# Side-chain changes in a minibinder against EIF1AD

A phenylalanine on a β-strand marks the site considered here on EIF1AD, a probable RNA-binding protein of bilaterian animals. Aliphatic side chains lie nearby, along with loops rich in acidic residues. The binder is a helical protein of 82 residues. All structures and binding changes are computed by a model that assesses predicted interfaces, and none is measured.

Target sequence: MSKTTKKKHVTKEVMDDFVLPEEKEQIVMVTAGRGNNLHEVQDPSGNRFLVSMPTKFRKNVWIKRGDFIIVNPIEEGDRVKAEIVSILYKDQIKYIKDEGKW

Starting binder: SPEEEENEIQVEFLLVELMSLKQSAKRDPDKPDEHAKKLQELIDRYEQKEFQEKMKKISKKLAERLISEIEKTIKEIKAALQ

The starting design presents its first helix to the target. Binder F13 lies against target I27, V28, M29, D43, P44 and F68, with binder I9, E12 and V16 alongside. Every change is made in the binder, and each variant is compared with the baseline, the best design up to that point.

## E17D

E17D, in helix 1, is expected to reduce affinity. The glutamate only grazes target I27, and with the shorter aspartate the model cannot place the binder reliably. So slight a contact explains little, though aspartate's lower helix propensity may contribute.

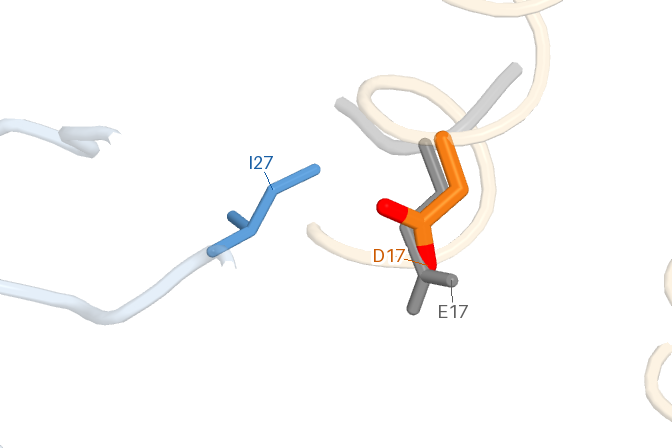
E17D near target I27, overlaid on the baseline pose, with the old side chain gray, the new one orange and target residues blue. Each close-up shows one of several predicted models, with close polar atoms joined by dashes; some don't hold up in repeat predictions, and the text doesn't count them.

## D28N

The loop change D28N leaves predicted affinity about the same. The aspartate has no stable target contact, and the neutral asparagine just brushes target L20 in a shifted pose. The baseline stays.

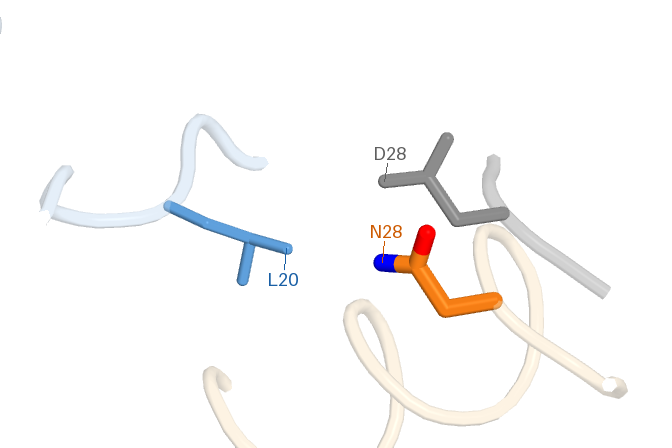
D28N beside target L20.

## V16I

With V16I in helix 1, the design ranks about level with the baseline and is not kept. The larger side chain retains target F68 but trades I27 for I93. Binder E6 gains a hydrogen bond to target Q42 while binder E12 leaves F68, so gains and losses may cancel.

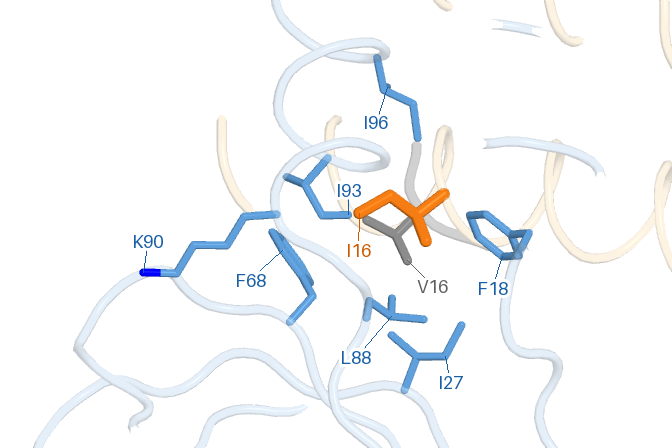
V16I among target I27, F68, I93 and I96.

## Q23R and R27E

Together, Q23R and R27E give a poorer predicted binder, whose position is uncertain. In the baseline, these helix 1 residues rest on target F18 and skim D16 and V19, respectively. A glutamate could be repelled by this acidic loop, but the two effects cannot be separated.

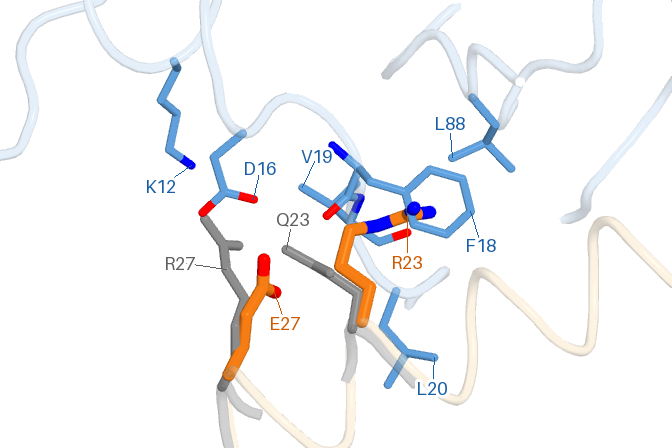
Q23R and R27E overlaid on the baseline pose, near target D16, F18, V19 and L20.

## F13L, V16W, R27E and R65W

The variant carrying F13L, V16W, R27E and R65W ranks lower and has no dependable binding mode. Leucine removes the central aromatic ring, while tryptophan may crowd the space valine occupies against target I27 and F68. The charge reversal at 27 could also matter; binder R65, in helix 4, has no stable contact to lose.

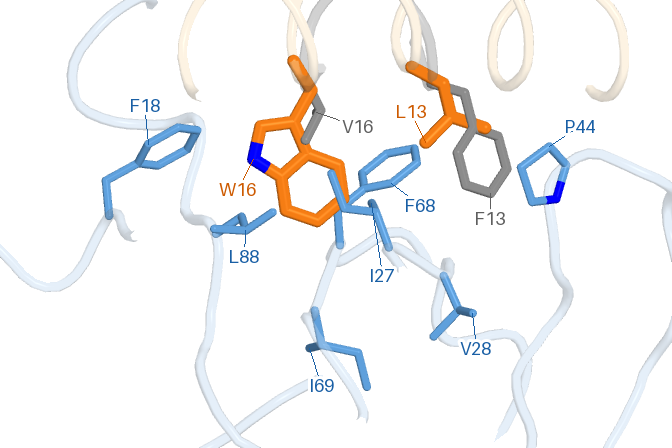
V16W and F13L overlaid on the baseline pose, near target I27, V28, P44 and F68.

## F13A, Q23Y, R65A and E69D

Combining F13A, Q23Y, R65A and E69D is expected to weaken binding, and no reliable pose emerges. Alanine cannot cover the broad surface under binder F13, making it a plausible but unisolated cause. Binder Q23 has been resting on target F18, whereas the two helix 4 residues lack lasting contacts.

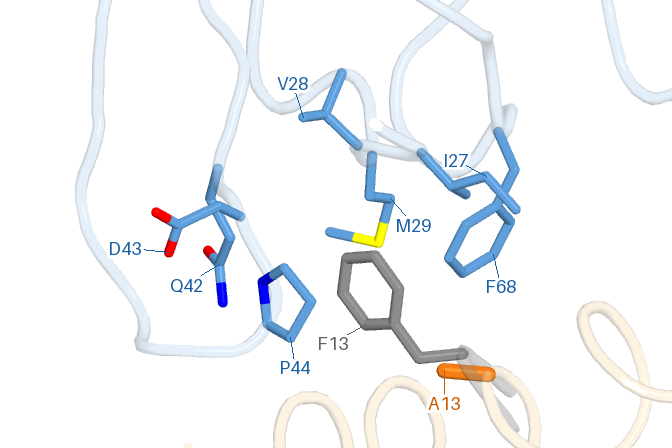
F13A overlaid on the baseline pose, facing target I27, M29, P44 and F68.

## K38A and E69D

By the model, K38A with E69D is less likely to bind, and its placement is unresolved. Binder K38, in helix 2, only brushes target L20, and E69 has no persistent partner. The contacts do not explain this result.

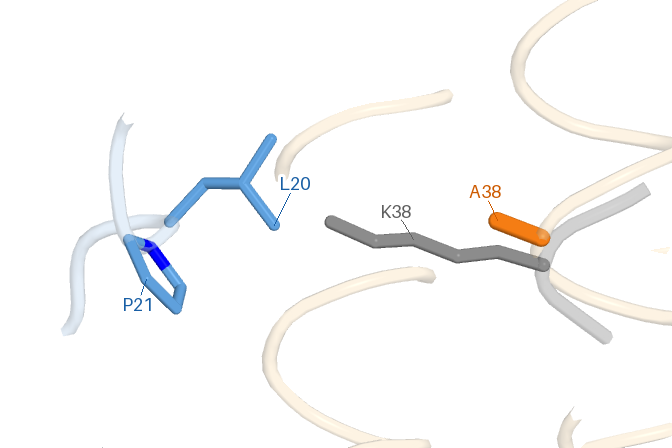
K38A overlaid on the baseline pose, near target L20 and P21.

## Q10N, S20E, R45T and E69D

Q10N, S20E, R45T and E69D yield a weaker predicted binder that the model cannot confidently dock. Asparagine may be too short for the hydrogen bond from binder Q10 to the target P44 backbone. Glutamate adds bulk and charge where binder S20 skims target F18 through P21 and I27. Binder R45, in helix 2, only grazes P44. No single cause is established, and the starting design remains the baseline.

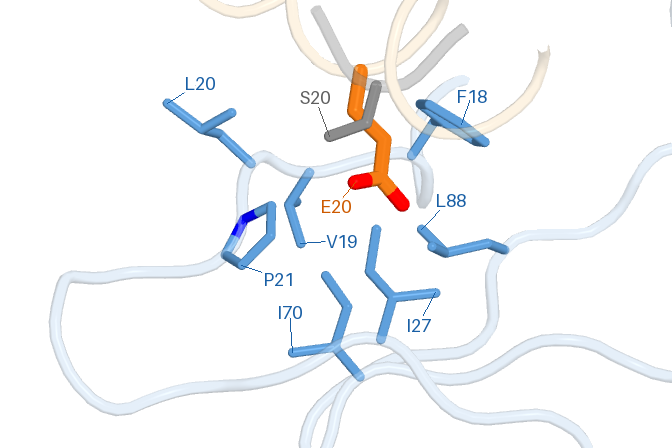
S20E overlaid on the baseline pose, near target F18, L20, P21 and I27.

## E12I

E12I, in helix 1, is expected to enhance affinity greatly and becomes the baseline. Glutamate lies against target F68 alone, while isoleucine also reaches I93 and K97. A branched hydrocarbon probably suits these surfaces, including the lysine's aliphatic stem, better than a carboxylate that is costly to bury. Binder K61 also gains contact with target G100 and W102, including a hydrogen bond to the W102 backbone, although binder S24 loosens from target L20.

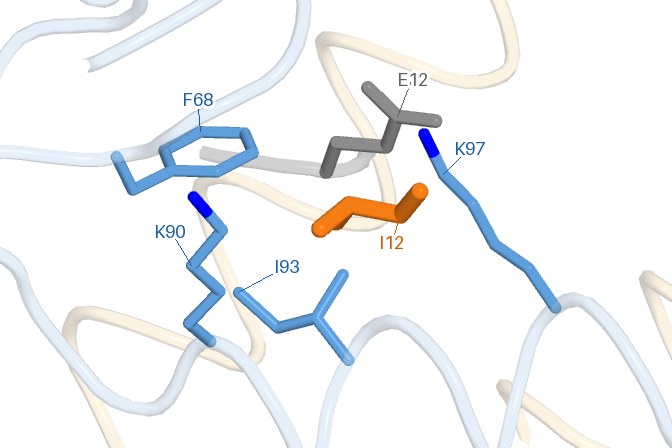
E12I with target F68, I93 and K97.

## S24I

S24I, in helix 1, ranks lower and is set aside. Serine skims target L20, and isoleucine settles against P21, but binder R65 loses its contacts with target I96 and E99. In this background, the distant loss may outweigh the local gain.

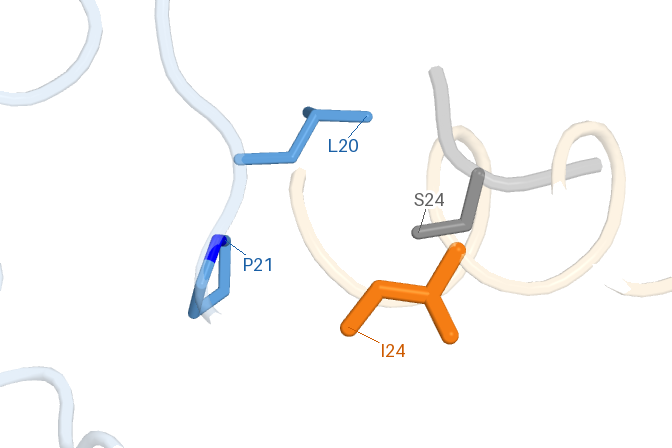
S24I beside target L20 and P21.

## M19Y and Q23G

The helix 1 pair M19Y and Q23G is expected to reduce affinity. Tyrosine keeps methionine's contacts with target Y89 and Q92 but not its backbone hydrogen bond to Y89. Glycine gives up the glutamine's light contacts and may destabilize the helix. Binder S24 regains target L20, while binder R65 loses I96.

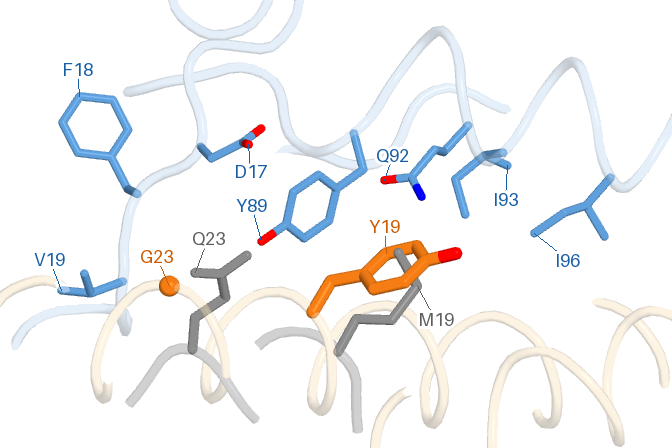
M19Y and Q23G near target F18, Y89 and Q92.

## I12V and L15I

I12V with L15I makes a poorer predicted binder. Valine, one carbon smaller, retains target F68 but loses I93 and K97, suggesting that reach matters at position 12. Either residue at nearby position 15 only grazes target I96, and binder L62 loses target G100. The E12I design remains the baseline.

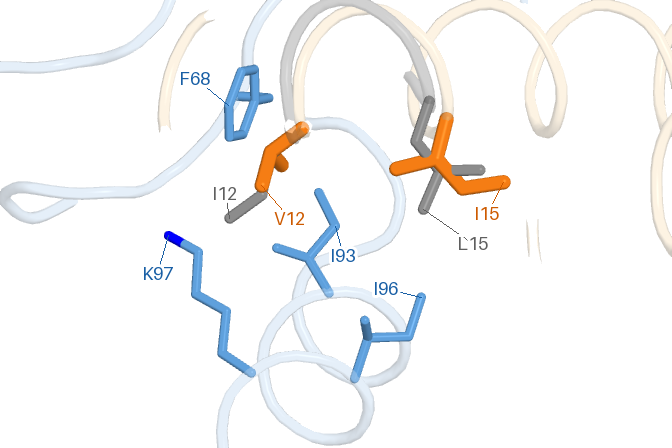
I12V and L15I facing target F68, I93, I96 and K97.

## N9, T11, R23 and Y45: I9N, V11T, Q23R and R45Y

The combination of I9N, V11T, Q23R and R45Y ranks higher and is carried forward. Where glutamine makes only light contacts, binder R23 hydrogen-bonds to the backbone of target D16, F18 and L20 and forms a salt bridge with E22. Arginine's long, positive, donor-rich side chain seems well matched to this acidic loop. Binder Y45 turns a glancing contact with target P44 into a backbone hydrogen bond. Binder N9 keeps target M29 and adds F68, while position 11 stays clear of the target.

The pose also shifts. Binder E8 pairs with target K97, binder L15 meets I96, and binder V16 exchanges F68 and Y89 for P21. The salt bridge from binder E5 to target R65 disappears. The credit belongs to the set as a whole.

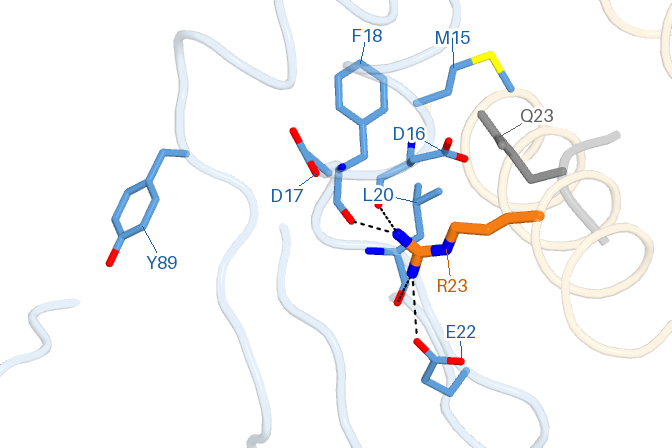
Q23R with target D16, F18, L20 and E22.

## S24I and D28N

Introduced together, S24I and D28N are expected to give a much stronger binder, which becomes the baseline. Binder I24 lies against target E22, where serine has no stable contact, and position 28 remains unengaged. Binder R23 loses its E22 salt bridge and L20 hydrogen bond, and binder E69 approaches the like-charged target E99, so the contacts do not account for the gain. Singly, in earlier backgrounds, S24I ranks lower and D28N about level; the pairing or the shifted pose may make the difference.

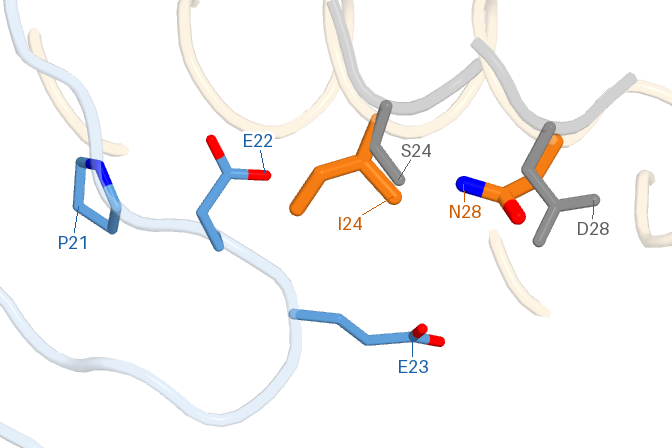
S24I and D28N near target P21, E22 and E23.

## E17D and Y45R

Predicted affinity falls with E17D and Y45R. Aspartate only brushes target I27, against which glutamate now rests, and arginine loses the tyrosine's hydrogen bond and close contact with target P44. Binder V16 and M19 leave target I96, and binder K31 loses its salt bridge to target E23, though binder R65 gains G100. Either change could be responsible.

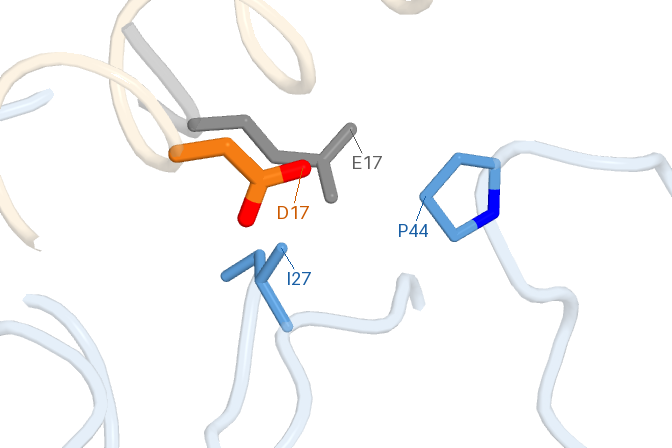
E17D near target I27 and P44.

## E8L, Q10F, F13V and R23A

E8L, Q10F, F13V and R23A, all in helix 1, make the design far less likely to bind, by the model, with no trustworthy pose. They remove the salt bridge to target K97, the central ring and the hydrogen bonds to the D16 and F18 backbone. A bulky ring also replaces the glutamine skimming target Q42 and P44. The losses plausibly compound.

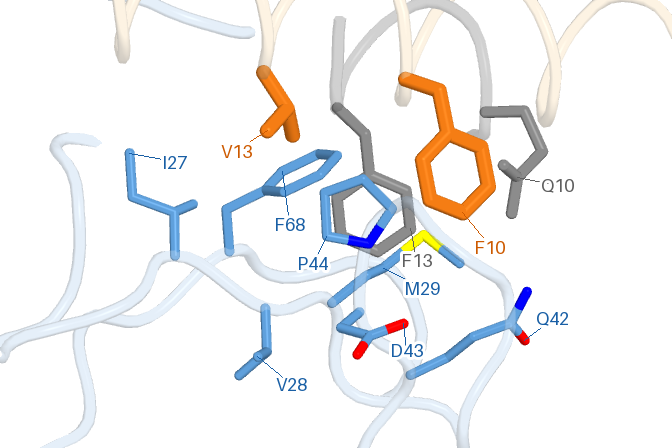
F13V and Q10F near target M29, Q42, P44 and F68.

## N9K, Q10E, M19Q and I24T

With N9K, Q10E, M19Q and I24T, the design ranks far lower and cannot be placed reliably. Lysine brings charge to target M29 and F68, and glutamate brings it near Q42 and P44. Glutamine replaces a methionine resting on target F18, L20 and I96, and threonine shrinks the side chain facing E22. Added polarity along helix 1 is a likely, though unproven, explanation.

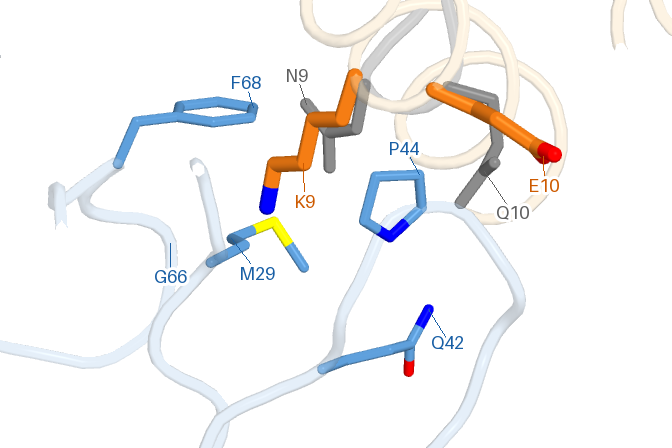
N9K and Q10E overlaid on the baseline pose, near target M29, Q42, P44 and F68.

## The complex

The best design overall carries I9N, V11T, E12I, Q23R, S24I, D28N and R45Y. It ranks far above the start, and its interface is predicted with confidence.

Final binder: SPEEEENENQTIFLLVELMSLKRIAKRNPDKPDEHAKKLQELIDYYEQKEFQEKMKKISKKLAERLISEIEKTIKEIKAALQ

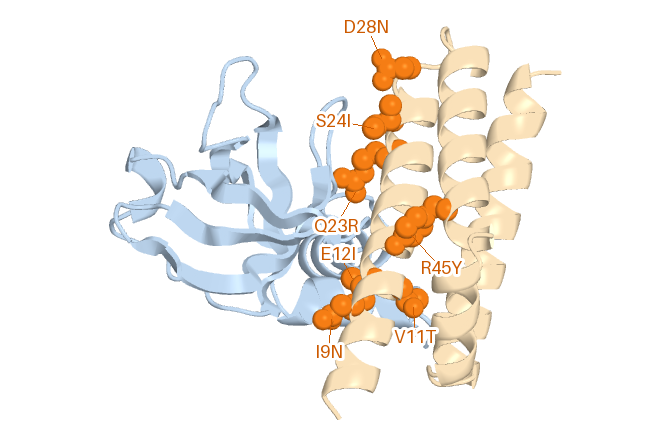
The whole final complex, with the target pale blue, the binder pale orange and side chains that differ from the start as orange spheres.

## What EIF1AD wants from a binder

The predictions favor a largely nonpolar center on helix 1. Binder F13 covers target I27, M29, P44 and F68, and I12 spans F68, I93 and K97. E12I is the only improvement isolated to one change. Binder L15, V16 and M19 extend this surface over target I96.

Around it, the favored design places positive side chains toward the target's acidic loops: binder R23 at the D16 and F18 backbone, R27 at E22, K31 at E23, and R65 and K72 at E99. Binder E8 pairs with target K97, E17 rests on I27, and Y45 hydrogen-bonds to the P44 backbone. Binder I24 is favored only in the later background, together with N28.

The predictions discourage shortening binder E17. On the weaker evidence of combined changes, they also discourage shrinking F13 or I12, making R27 acidic, adding charge at 9 or 20, and making M19 polar.